Researcher: The target is the U5 small nuclear ribonucleoprotein 40 kDa protein.

Target sequence: MLSRVREGGLGGLRGVGGAQGALWGRGGLHLLFLRAVPSGIADVPPQGPPRCSSLQAPIMLLSGHEGEVYCCKFHPGGNTLASAGFDRLILLWNVYGDCDNYATLKGHSGAVMELHYNTDGSMLFSASTDKTVAVWDSETGERVKRLKGHTSFVNSCYPARRGPQLVCTGSDDGTVKLWDIRKKAAVQTFQNTYQVLAVTFNDTSDQIISGGIDNDIKVWDLRQNKLTYTMRGHADSVTGLSLSSEGSYLLSNAMDNTVRIWDVRPFAPKERCVKIFQGNVHNFEKNLLRCSWSPDGSKIAGGSADRFVYVWDTTSRRILYKLPGHAGSVNELAFHPEEPISKSFPNQVTWGNSSRAG

Starting minibinder: GMRKPTKREFRIMRELMEEIREQLREQGMEFVMQESPNLMQLESDDIRLNLYVSKNGEYQLLARQLKTGELRLFTLEVDDDNN

The predicted pose of the binder on its target:
């Protein structure tokens, strides 16, 4: 019979009672802007083994959400931040000046699980537990389309980087779907059997990449309408995926407390996992912890349940930032699009402030 | 990853899910049970529970809060007396 329950799928906890999914409280309501301090003086390290960066504390607190924030994204132009989560709302913020909430996008009847702008920033895409993806005009804030067809929560969506206006989606119904926003129905459906938590396109948008509770990262060929290959290595659910800006590498965050980089080039070696990063934590507050690349690919970020934001150097795998200031789990870090490769630039690092007294 | 449960493992999964259903029913929750070849599901108005077998033979329970979208993953320890 049932003798013990352990959260996370990984060892370490003892004495936890039976299943405990039913009695969850509401979280905190704050976003944080973080900005790198100009680094001209920071080439002289402080006392002891310091953090290698000037980015140390939050600059601005954005308040407005009623409940946990699950995702945030910068508009490609860098002047707007979009945030969303439990309260079913998408809030749009000015990045500069007073950083005020200048618009609210209403229409979802469930939590918003993920947001993405398309490449030119003309549209915003939102995946929701209401089983839909909504498409919003970025300038007017009007909903221009609702993608219906999933039979359960949509956990993730991603607009194609180039080519036709395509969207991929991943759902608790165990499917990955391809959509053309000019059409009413999904144009392809791939069966994953198990819940899909994260999806993205490859750079040329002829493949969808998915991750979920089966620990595997799967690559689906859109021309042949079939699974091409599977990347194995994570020991627990994959909660976040992010393709590098040049398209050669995939970043993953998983409940095994690792963030990984995978070579997704067509002729990559058999061993596609090229780097493993550690330090971040998934715990009993197992939200869909996401991950992201800096624009130049020199840094990666992963969400964490320990009230810190983790940023690593991609090459050395050192933790560059372990950023405090949140009251609970940190689901996502977004990099400002204007981060330069060769010099420190004020980064707008934004997180959903999710408080769950643990 | 996950794998398809054996017939013996599926019997254990059913017993585990009935125990979980009963414990939560004592807390006022009513569940509908569904089975498929790869998993079992319990769903109430507030929560969805999915029970799986990992490749390592561990029984894993995924809980999804239906109002918030929050999820939790548990590994269940099975008493040897049930085998």
């Amino acid at each position: 019979m049932l003798s013990r329950v352990r959260e996370g799928g990984l060892g370490g906890l003892r004495g936890v009672g039976g299943a405990q999914g039913a009695l969850w409280g509401r979280g905190g309501l704050h976003l944080l802007f973080l900005r790198a301090v100009p680094s001209g003086i920071a080439d002289v390290p402080p006392q002891g083994p310091p953090r290698c960066s000037s980015l140390q504390a939050p600059i601005m607190l954005l308040s407005g959400h009623e409940g946990e924030v699950y995702c945030c994204k910068f508009h490609p132009g860098g002047n707007t931040l979009a945030s969303a989560g439990f309260d079913r709302l998408i809030l749009l913020w000015n990045v500069y000046g007073d950083c005020d909430n200048y618009a609210t996008l209403k229409g979802h009847s469930g939590a918003v699980m993920e947001l993405h702008y398309n490449t030119d920033g003309s549209m915003l895409f939102s995946a929701s537990t209401d089983k839909t993806v909504a498409v919003w005009d970025s300038e007017t804030g009007e909903r221009v389309k609702r993608l219906k067809g999933h039979t359960s929560f949509v956990n993730s969506c991603y607009p194609a980087r180039r080519g036709p206006q395509l969207v991929c989606t991943g759902s608790d119904d165990g499917t990955v779907k391809l959509w053309d926003i000019r059409k009413k129905a999904a144009v392809q459906t791939f069966q994953n059997t198990y819940q899909v938590l994260a999806v993205t396109f490859n750079d040329t948008s002829d493949q969808i990449i998915s991750g979920g509770i089966d620990n595997d990262i799967k690559v689906w060929d859109l021309r042949q309408n079939k699974l091409t290959y599977t990347m194995r290595g994570h020991a627990d659910s994959v909660t976040g995926l992010s393709l590098s800006s040049e398209g050669s590498y995939l970043l993953s965050n998983a409940m095994d407390n690792t963030v990984r980089i995978w070579d997704v080039r067509p002729f990559a070696p058999k061993e596609r996992c090229v780097k493993i990063f550690q330090g971040n934590v998934h715990n009993f507050e197992k939200n869909l912890l996401r991950c992201s690349w800096s624009p130049d690919g020199s840094k990666i970020a992963g969400g964490s349940a320990d009230r810190f934001v983790y940023v690593w150097d991609t090459t050395s795998r050192r933790i560059l930032y372990k950023l405090p200031g949140h009251a609970g789990s940190v689901n996502e870090l977004a990099f400002h699009p204007e981060e330069p490769i060769s010099k420190s630039f004020p980064n707008q690092v934004t997180w959903g402030n999710s408080s769950r007294a643990g | 990853g996950m794998r398809k449960p054996t017939k013996r493992e599926f019997r254990i999964m059913r017993e585990l899910m009935e125990e979980i259903r009963e414990q939560l029913r004592e807390q006022g929750m009513e569940f509908v049970m569904q089975e498929s070849p790869n998993l079992m599901q319990l769903e109430s108005d507030d929560i969805r529970l999915n029970l799986y077998v990992s490749k390592n033979g561990e029984y894993q329970l995924l809980a999804r809060q239906l109002k918030t979208g929050e999820l939790r993953l548990f590994t269940l320890e099975v008493d040897d007396d049930n085998n």

Modeller: All structures and binding outcomes here are computed predictions, not measurements.

Researcher: How does the binder fare with Met2Tyr, Lys67Val, Phe74Asp and Thr75Tyr?

Modeller: It ranks far lower than the starting design. Originally, the binder's loop residue Met2 rests on target Tyr194, Ile213 and Asp214, while in strand 5 Phe74 meets target Val5 and Glu7, and Thr75 pairs backbones with target Arg6. Aspartate might repel that glutamate, but the variant has no reliable placement to confirm it.

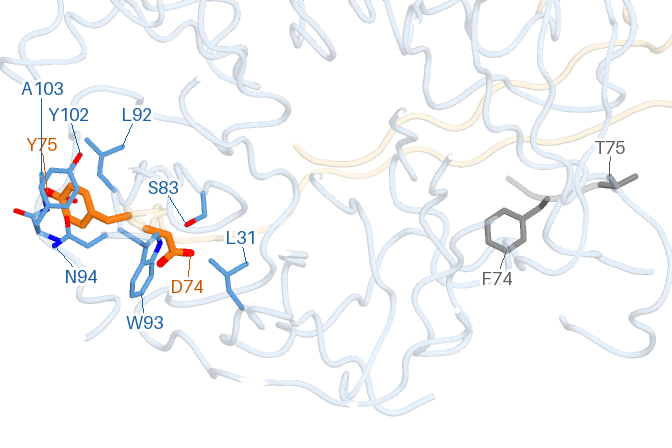
Phe74Asp and Thr75Tyr overlaid on the earlier pose, with old side chains gray, new ones orange, and target residues including Leu31, Trp93 and Tyr102 blue. Throughout, dashed lines are the polar contacts of just the one model drawn; the description keeps to bonds found in a majority of the models.

Researcher: What about Arg72Leu, Leu73Thr and Thr75Ile in strand 5, with Asp79Val in the following loop?

Modeller: These are expected to hurt badly. In the starting binder, Arg72 lies against target Trp24 and hydrogen-bonds to the backbone of target Phe284. The others form backbone hydrogen bonds with target Gly8, Arg6 and Met1. The new pose is too uncertain to show what survives.

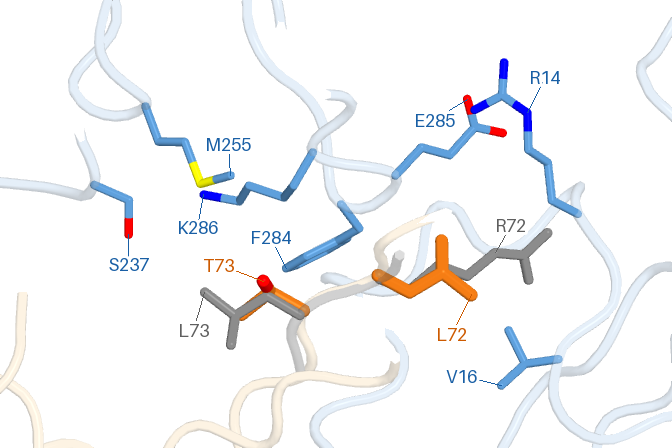
Arg72Leu and Leu73Thr with target Met255, Phe284 and Lys286.

Researcher: And Asn50Gln, Lys55Tyr, Gly69Met and Asn82Ser?

Modeller: This variant comes out far behind in the prediction. Binder Gly69, in strand 5, just grazes target Met113, Thr129 and Phe153, so methionine might crowd that spot. Without a trustworthy pose that is a guess, and binder Asn50, near target Gln195, and Asn82, against target Met1, change too.

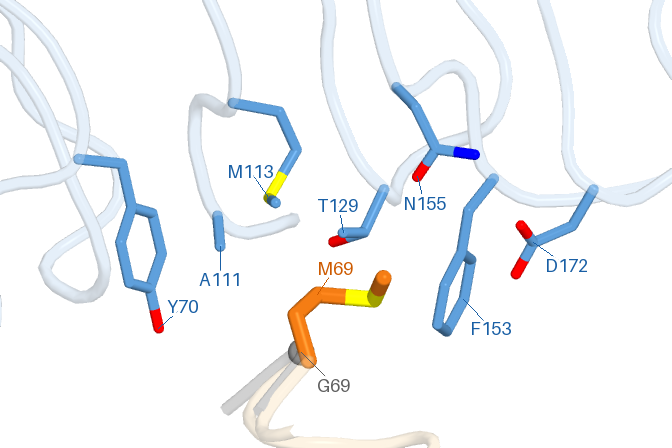
Gly69Met with target Met113, Thr129 and Phe153.

Researcher: What do Glu19Tyr, Glu58Arg, Glu70Gln and Leu73Glu do?

Modeller: The predicted effect is strongly negative, so the starting design remains the incumbent. Binder Glu58, in strand 4, forms a salt bridge with target Arg6, and arginine there could turn attraction into repulsion. Glu70Gln removes a like charge near target Glu68, but any benefit is hidden. The new contacts cannot be assigned confidently.

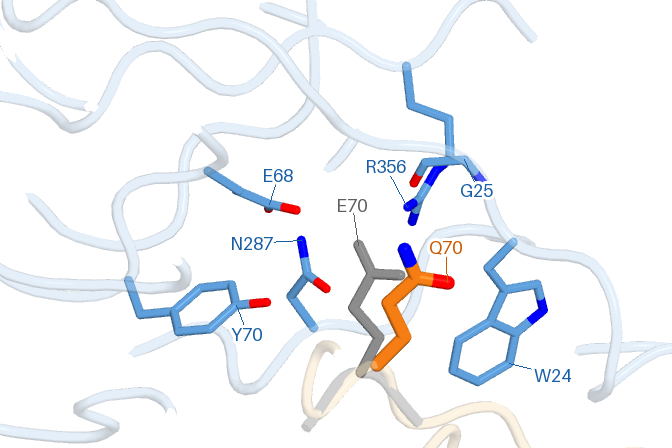
Glu70Gln overlaid on the earlier pose, with target Glu68, Tyr70 and Asn287.

Researcher: What happens with Leu62Phe alone, in strand 4?

Modeller: It is expected to be a much stronger binder and becomes the incumbent. Both side chains sit against target Gln195 and Ile213, so the broader, flat ring plausibly covers that surface better. The binder also moves, bringing its Leu24 onto target Gly28 while its Glu19 stops packing against target Leu2.

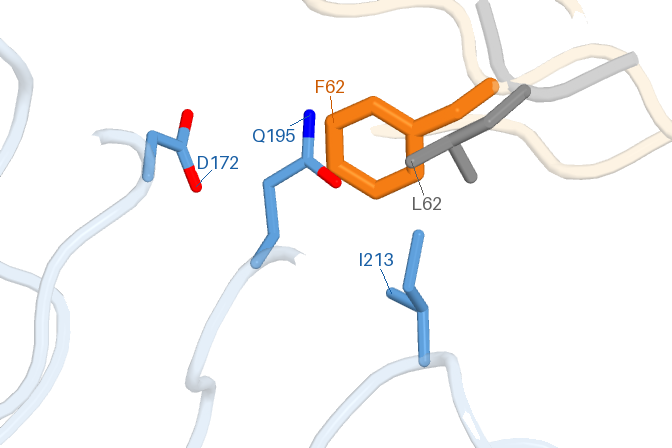
Leu62Phe with target Asp172, Gln195 and Ile213.

Researcher: With that carried forward, how does Phe74Arg do?

Modeller: It ranks lower and is not kept. In the incumbent's pose, this strand 5 phenylalanine lies against target Leu32, whereas arginine lies against target Phe284. The binder shifts, and its Leu24 and Leu76 lose their packing with target Gly28 and Val5. The lost nonpolar contact may explain the drop.

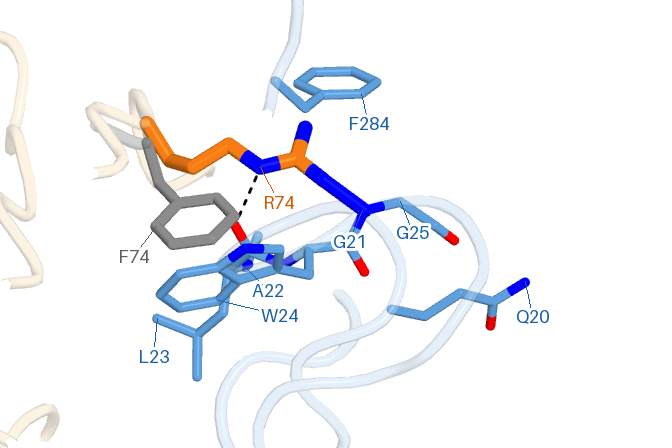
Phe74Arg with target Leu23, Trp24 and Phe284.

Researcher: What about Gln34Arg, Asn38Tyr, Ser54Arg and Leu71Met?

Modeller: This variant comes out ahead in the prediction, and all four substitutions join the incumbent. In strand 5, binder Leu71 touches target Leu288, while the longer, flexible methionine also reaches target Leu197, Met255 and Lys286. In strand 3, binder Arg54 hydrogen-bonds to the backbone of target Ala235, where serine has no lasting partner.

Binder Tyr38 keeps the loop's contact with target Thr193 but loses a hydrogen bond to target Tyr194, and position 34 stays uninvolved. The added reach at 54 and 71 is a plausible explanation, but neither is isolated and the pose moves.

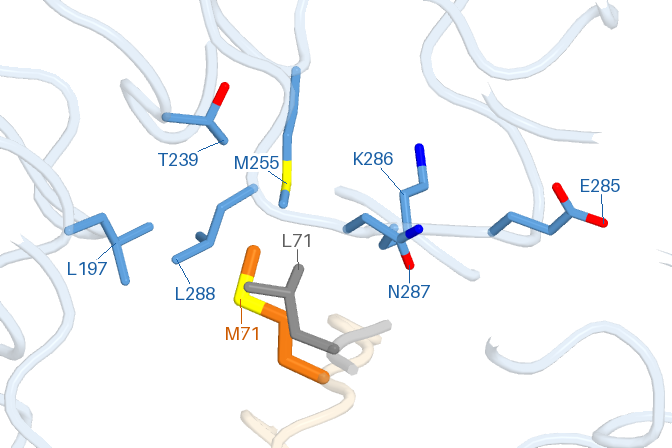
Leu71Met with target Leu197, Met255, Lys286 and Leu288.

Researcher: How do Met2Ala, Met29Leu, Leu73Phe and Leu76Met compare?

Modeller: The variant is expected to be a much weaker binder. Alanine at position 2 keeps target Tyr194 but no longer reaches Ile213 or Asp214, and binder Met76 loses target Leu2. Binder Phe73 adds target Ile213 and Lys286 to its Met255 contact, yet binder Phe62 comes off Ile213 in the altered pose. The losses may outweigh the new packing.

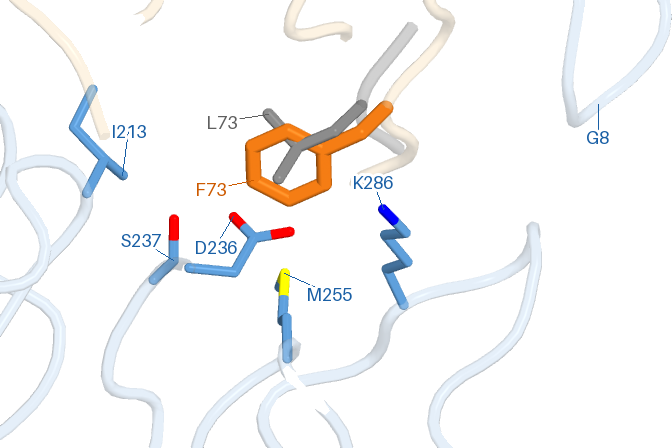
Leu73Phe with target Ile213, Met255 and Lys286.

Researcher: And Arg3Glu, Thr68Trp, Arg72Asn and Thr75Asn?

Modeller: Together they rank far lower. The incumbent's loop residues Arg3 and Thr68 hydrogen-bond through their backbones to target Tyr194 and Tyr70, while its Arg72 and Thr75 engage target Phe284 and Arg6. Tryptophan might be too bulky where threonine meets target Phe86, but the variant's placement is too doubtful to tell.

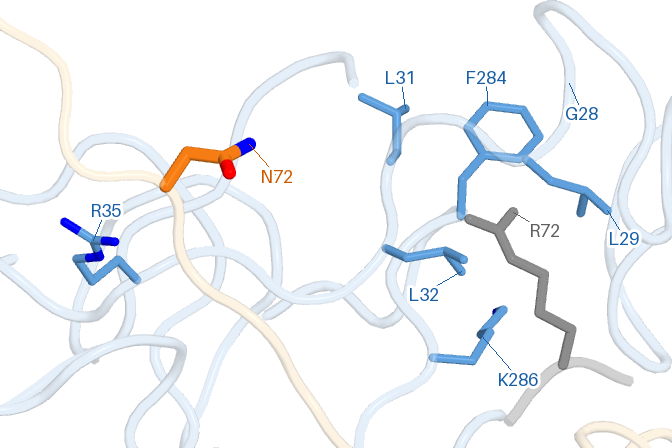
Arg72Asn overlaid on the earlier pose, with target Leu32, Phe284 and Lys286.

Researcher: What comes of Leu49Tyr, Leu61Ile, Leu73Tyr and Asp79Glu?

Modeller: The predicted effect is negative. Binder Tyr73 keeps target Met255 and gains a hydrogen bond to target Asp236, while positions 49 and 61 make little or no contact. However, binder Glu79 loses the backbone pairing with target Met1 and approaches the like-charged target Glu7. Binder helix 1 also loses contacts with target Met1 and Leu2, which may contribute.

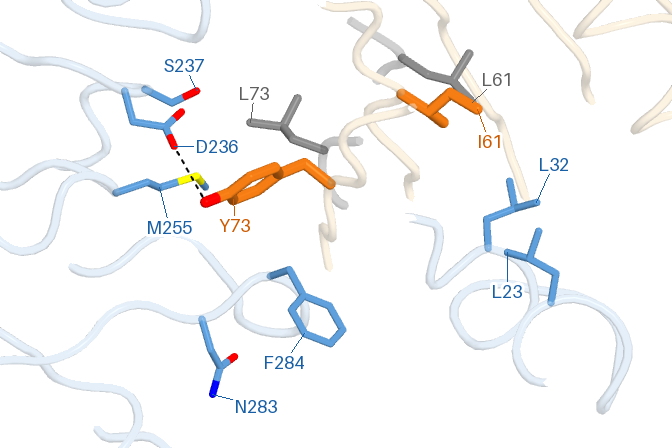
Leu73Tyr and Leu61Ile with target Leu23, Asp236 and Met255.

Researcher: What does Glu15Lys do in helix 1?

Modeller: It ranks about level, and the incumbent stays. Either side chain rests against target Met1, suggesting that the sign of the charge matters little here.

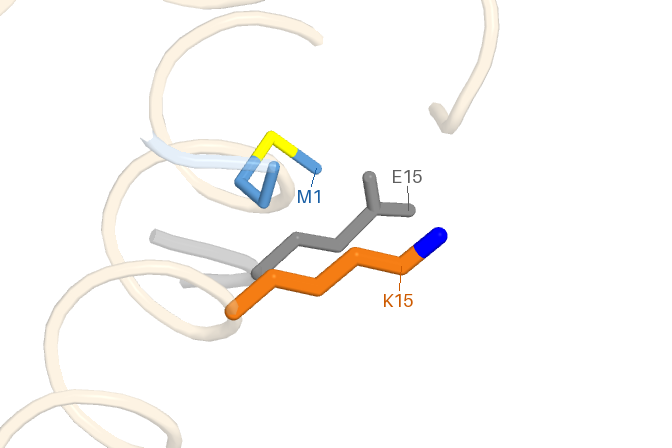
Glu15Lys with target Met1.

Researcher: And Thr68Ile, in the loop before strand 5?

Modeller: It is expected to hurt greatly. Isoleucine keeps both the backbone hydrogen bond to target Tyr70 and the packing against target Phe86. The binder repositions, and its Gln65 even gains contacts with target Leu32 and Phe33, so the contacts do not explain the fall. The site may prefer threonine's smaller, polar side chain.

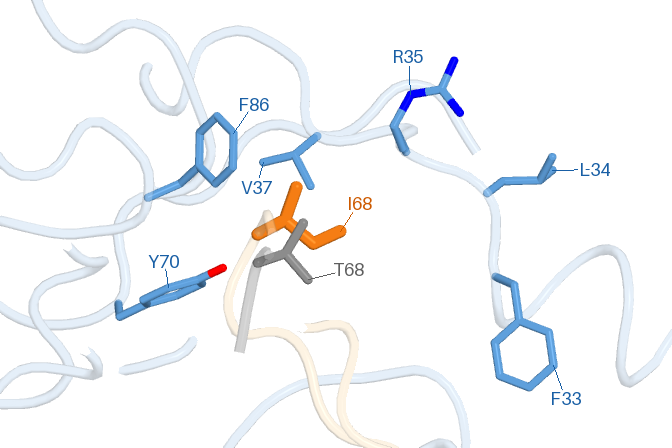
Thr68Ile with target Phe33, Tyr70 and Phe86.

Researcher: What about Met40Ile, in strand 2?

Modeller: The predicted effect is neutral, and it is not carried forward. Neither side chain has a consistent partner on the target.

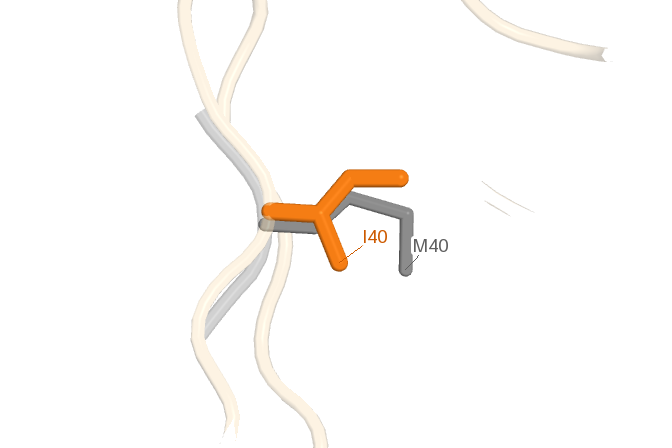
Met40Ile, with no target residue close enough to draw.

Researcher: How do Glu15Lys, Leu39Glu, Lys55Glu and Lys67Arg fare together?

Modeller: The variant ranks higher and becomes the incumbent. Lys55Glu removes a positive loop charge near target Arg232, which could relieve repulsion, although the glutamate forms no lasting contact. Binder position 15 loses its contact with target Met1, position 39 stays unengaged, and position 67 still only brushes target Phe86. Glu15Lys is neutral alone, but the others cannot be separated.

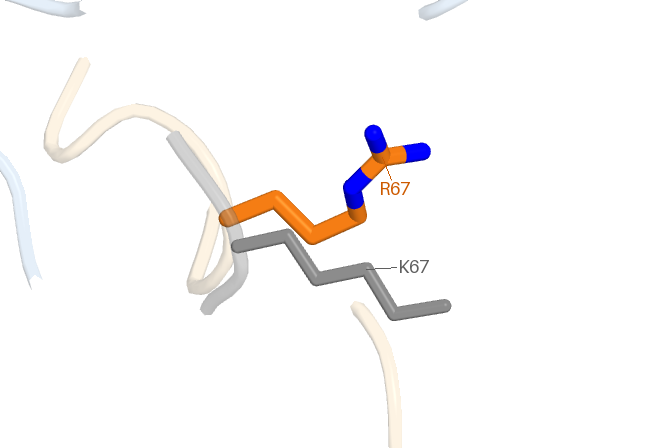
Lys67Arg, with no target residue near enough to show.

Researcher: What about Leu49Met, Arg54His, Phe62Gln and Phe74Glu?

Modeller: They come out far behind in the prediction. Binder Phe62 covers target Asp172, Gln195 and Ile213, whereas glutamine offers only a hydrogen bond to Gln195. Binder His54 keeps a hydrogen bond to target Asn215 but lacks arginine's salt bridge with target Asp236. Binder Glu74 leaves target Arg6 and Glu7 and just skims Phe284. Any of these losses could contribute.

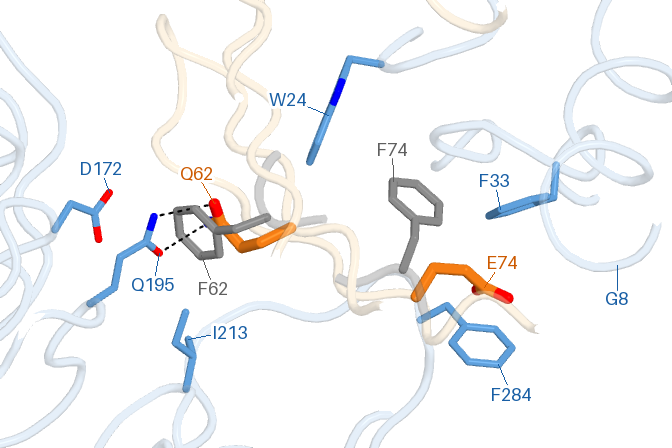
Phe74Glu and Phe62Gln with target Asp172, Gln195, Ile213 and Phe284.

Researcher: And Arg3Lys, Glu19Tyr, Met29Gln and Phe62Tyr?

Modeller: The variant ranks about the same, so the incumbent stands. Binder Tyr62 preserves the ring's packing and adds a hydrogen bond to target Asp172. Binder Tyr19 bonds to the backbone of target Gln20, while Lys3 loses the backbone bond to target Tyr194. Gains and losses may cancel, but the result fits a preference for an aromatic ring at 62.

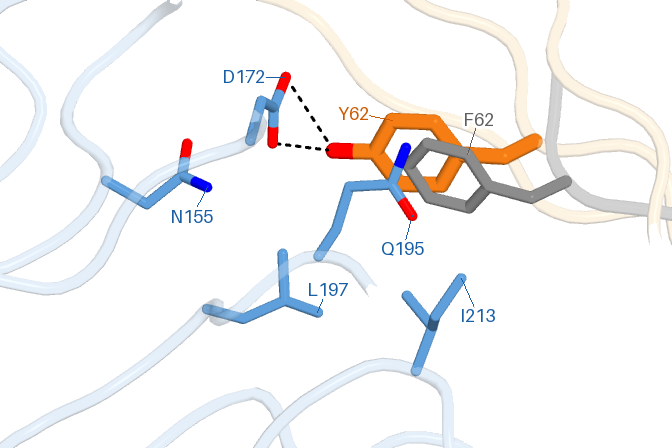
Phe62Tyr with target Asp172, Gln195 and Ile213.

Researcher: Which design ranks highest overall?

Modeller: The one carrying Glu15Lys, Gln34Arg, Asn38Tyr, Leu39Glu, Ser54Arg, Lys55Glu, Leu62Phe, Lys67Arg and Leu71Met. It ranks far higher than the start, with a confidently predicted interface.

Final sequence: GMRKPTKREFRIMRKLMEEIREQLREQGMEFVMRESPYEMQLESDDIRLNLYVRENGEYQLFARQLRTGEMRLFTLEVDDDNN

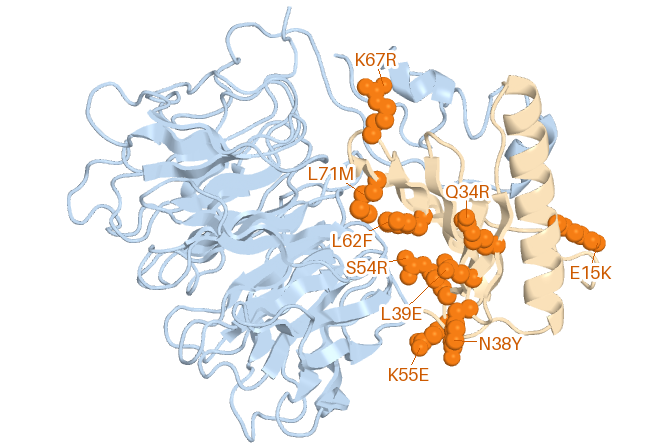
The final complex, with the target pale blue, the binder pale orange and side chains that differ from the start as orange spheres.

Researcher: What does this target want from a binder?

Modeller: The predictions most clearly favor an aromatic ring at binder position 62, against target Gln195 and Ile213. With less certainty, since they arrive in groups, they favor methionine at 71 against target Leu197 and Leu288, arginine at 54 beside target Asp236, and glutamate over lysine at 55, where lysine approaches target Arg232.

Unchanged residues carry much of the modelled interface. Binder Met2 and Tyr52 supply large packing surfaces for target Tyr194 and Ile213, binder Leu66 and Leu73 meet target Phe153 and Met255, and binder Arg48 and Arg64 form salt bridges with target Asp172. None of these is varied alone.

The predictions also favor keeping binder Thr68 and Phe74, and avoiding isoleucine at 68 or arginine at 74. Grouped substitutions further caution against an acidic residue at 74, a short side chain at 2 and several changes to strand 5 at once. An added contact does not ensure a higher rank, particularly when established packing is lost elsewhere.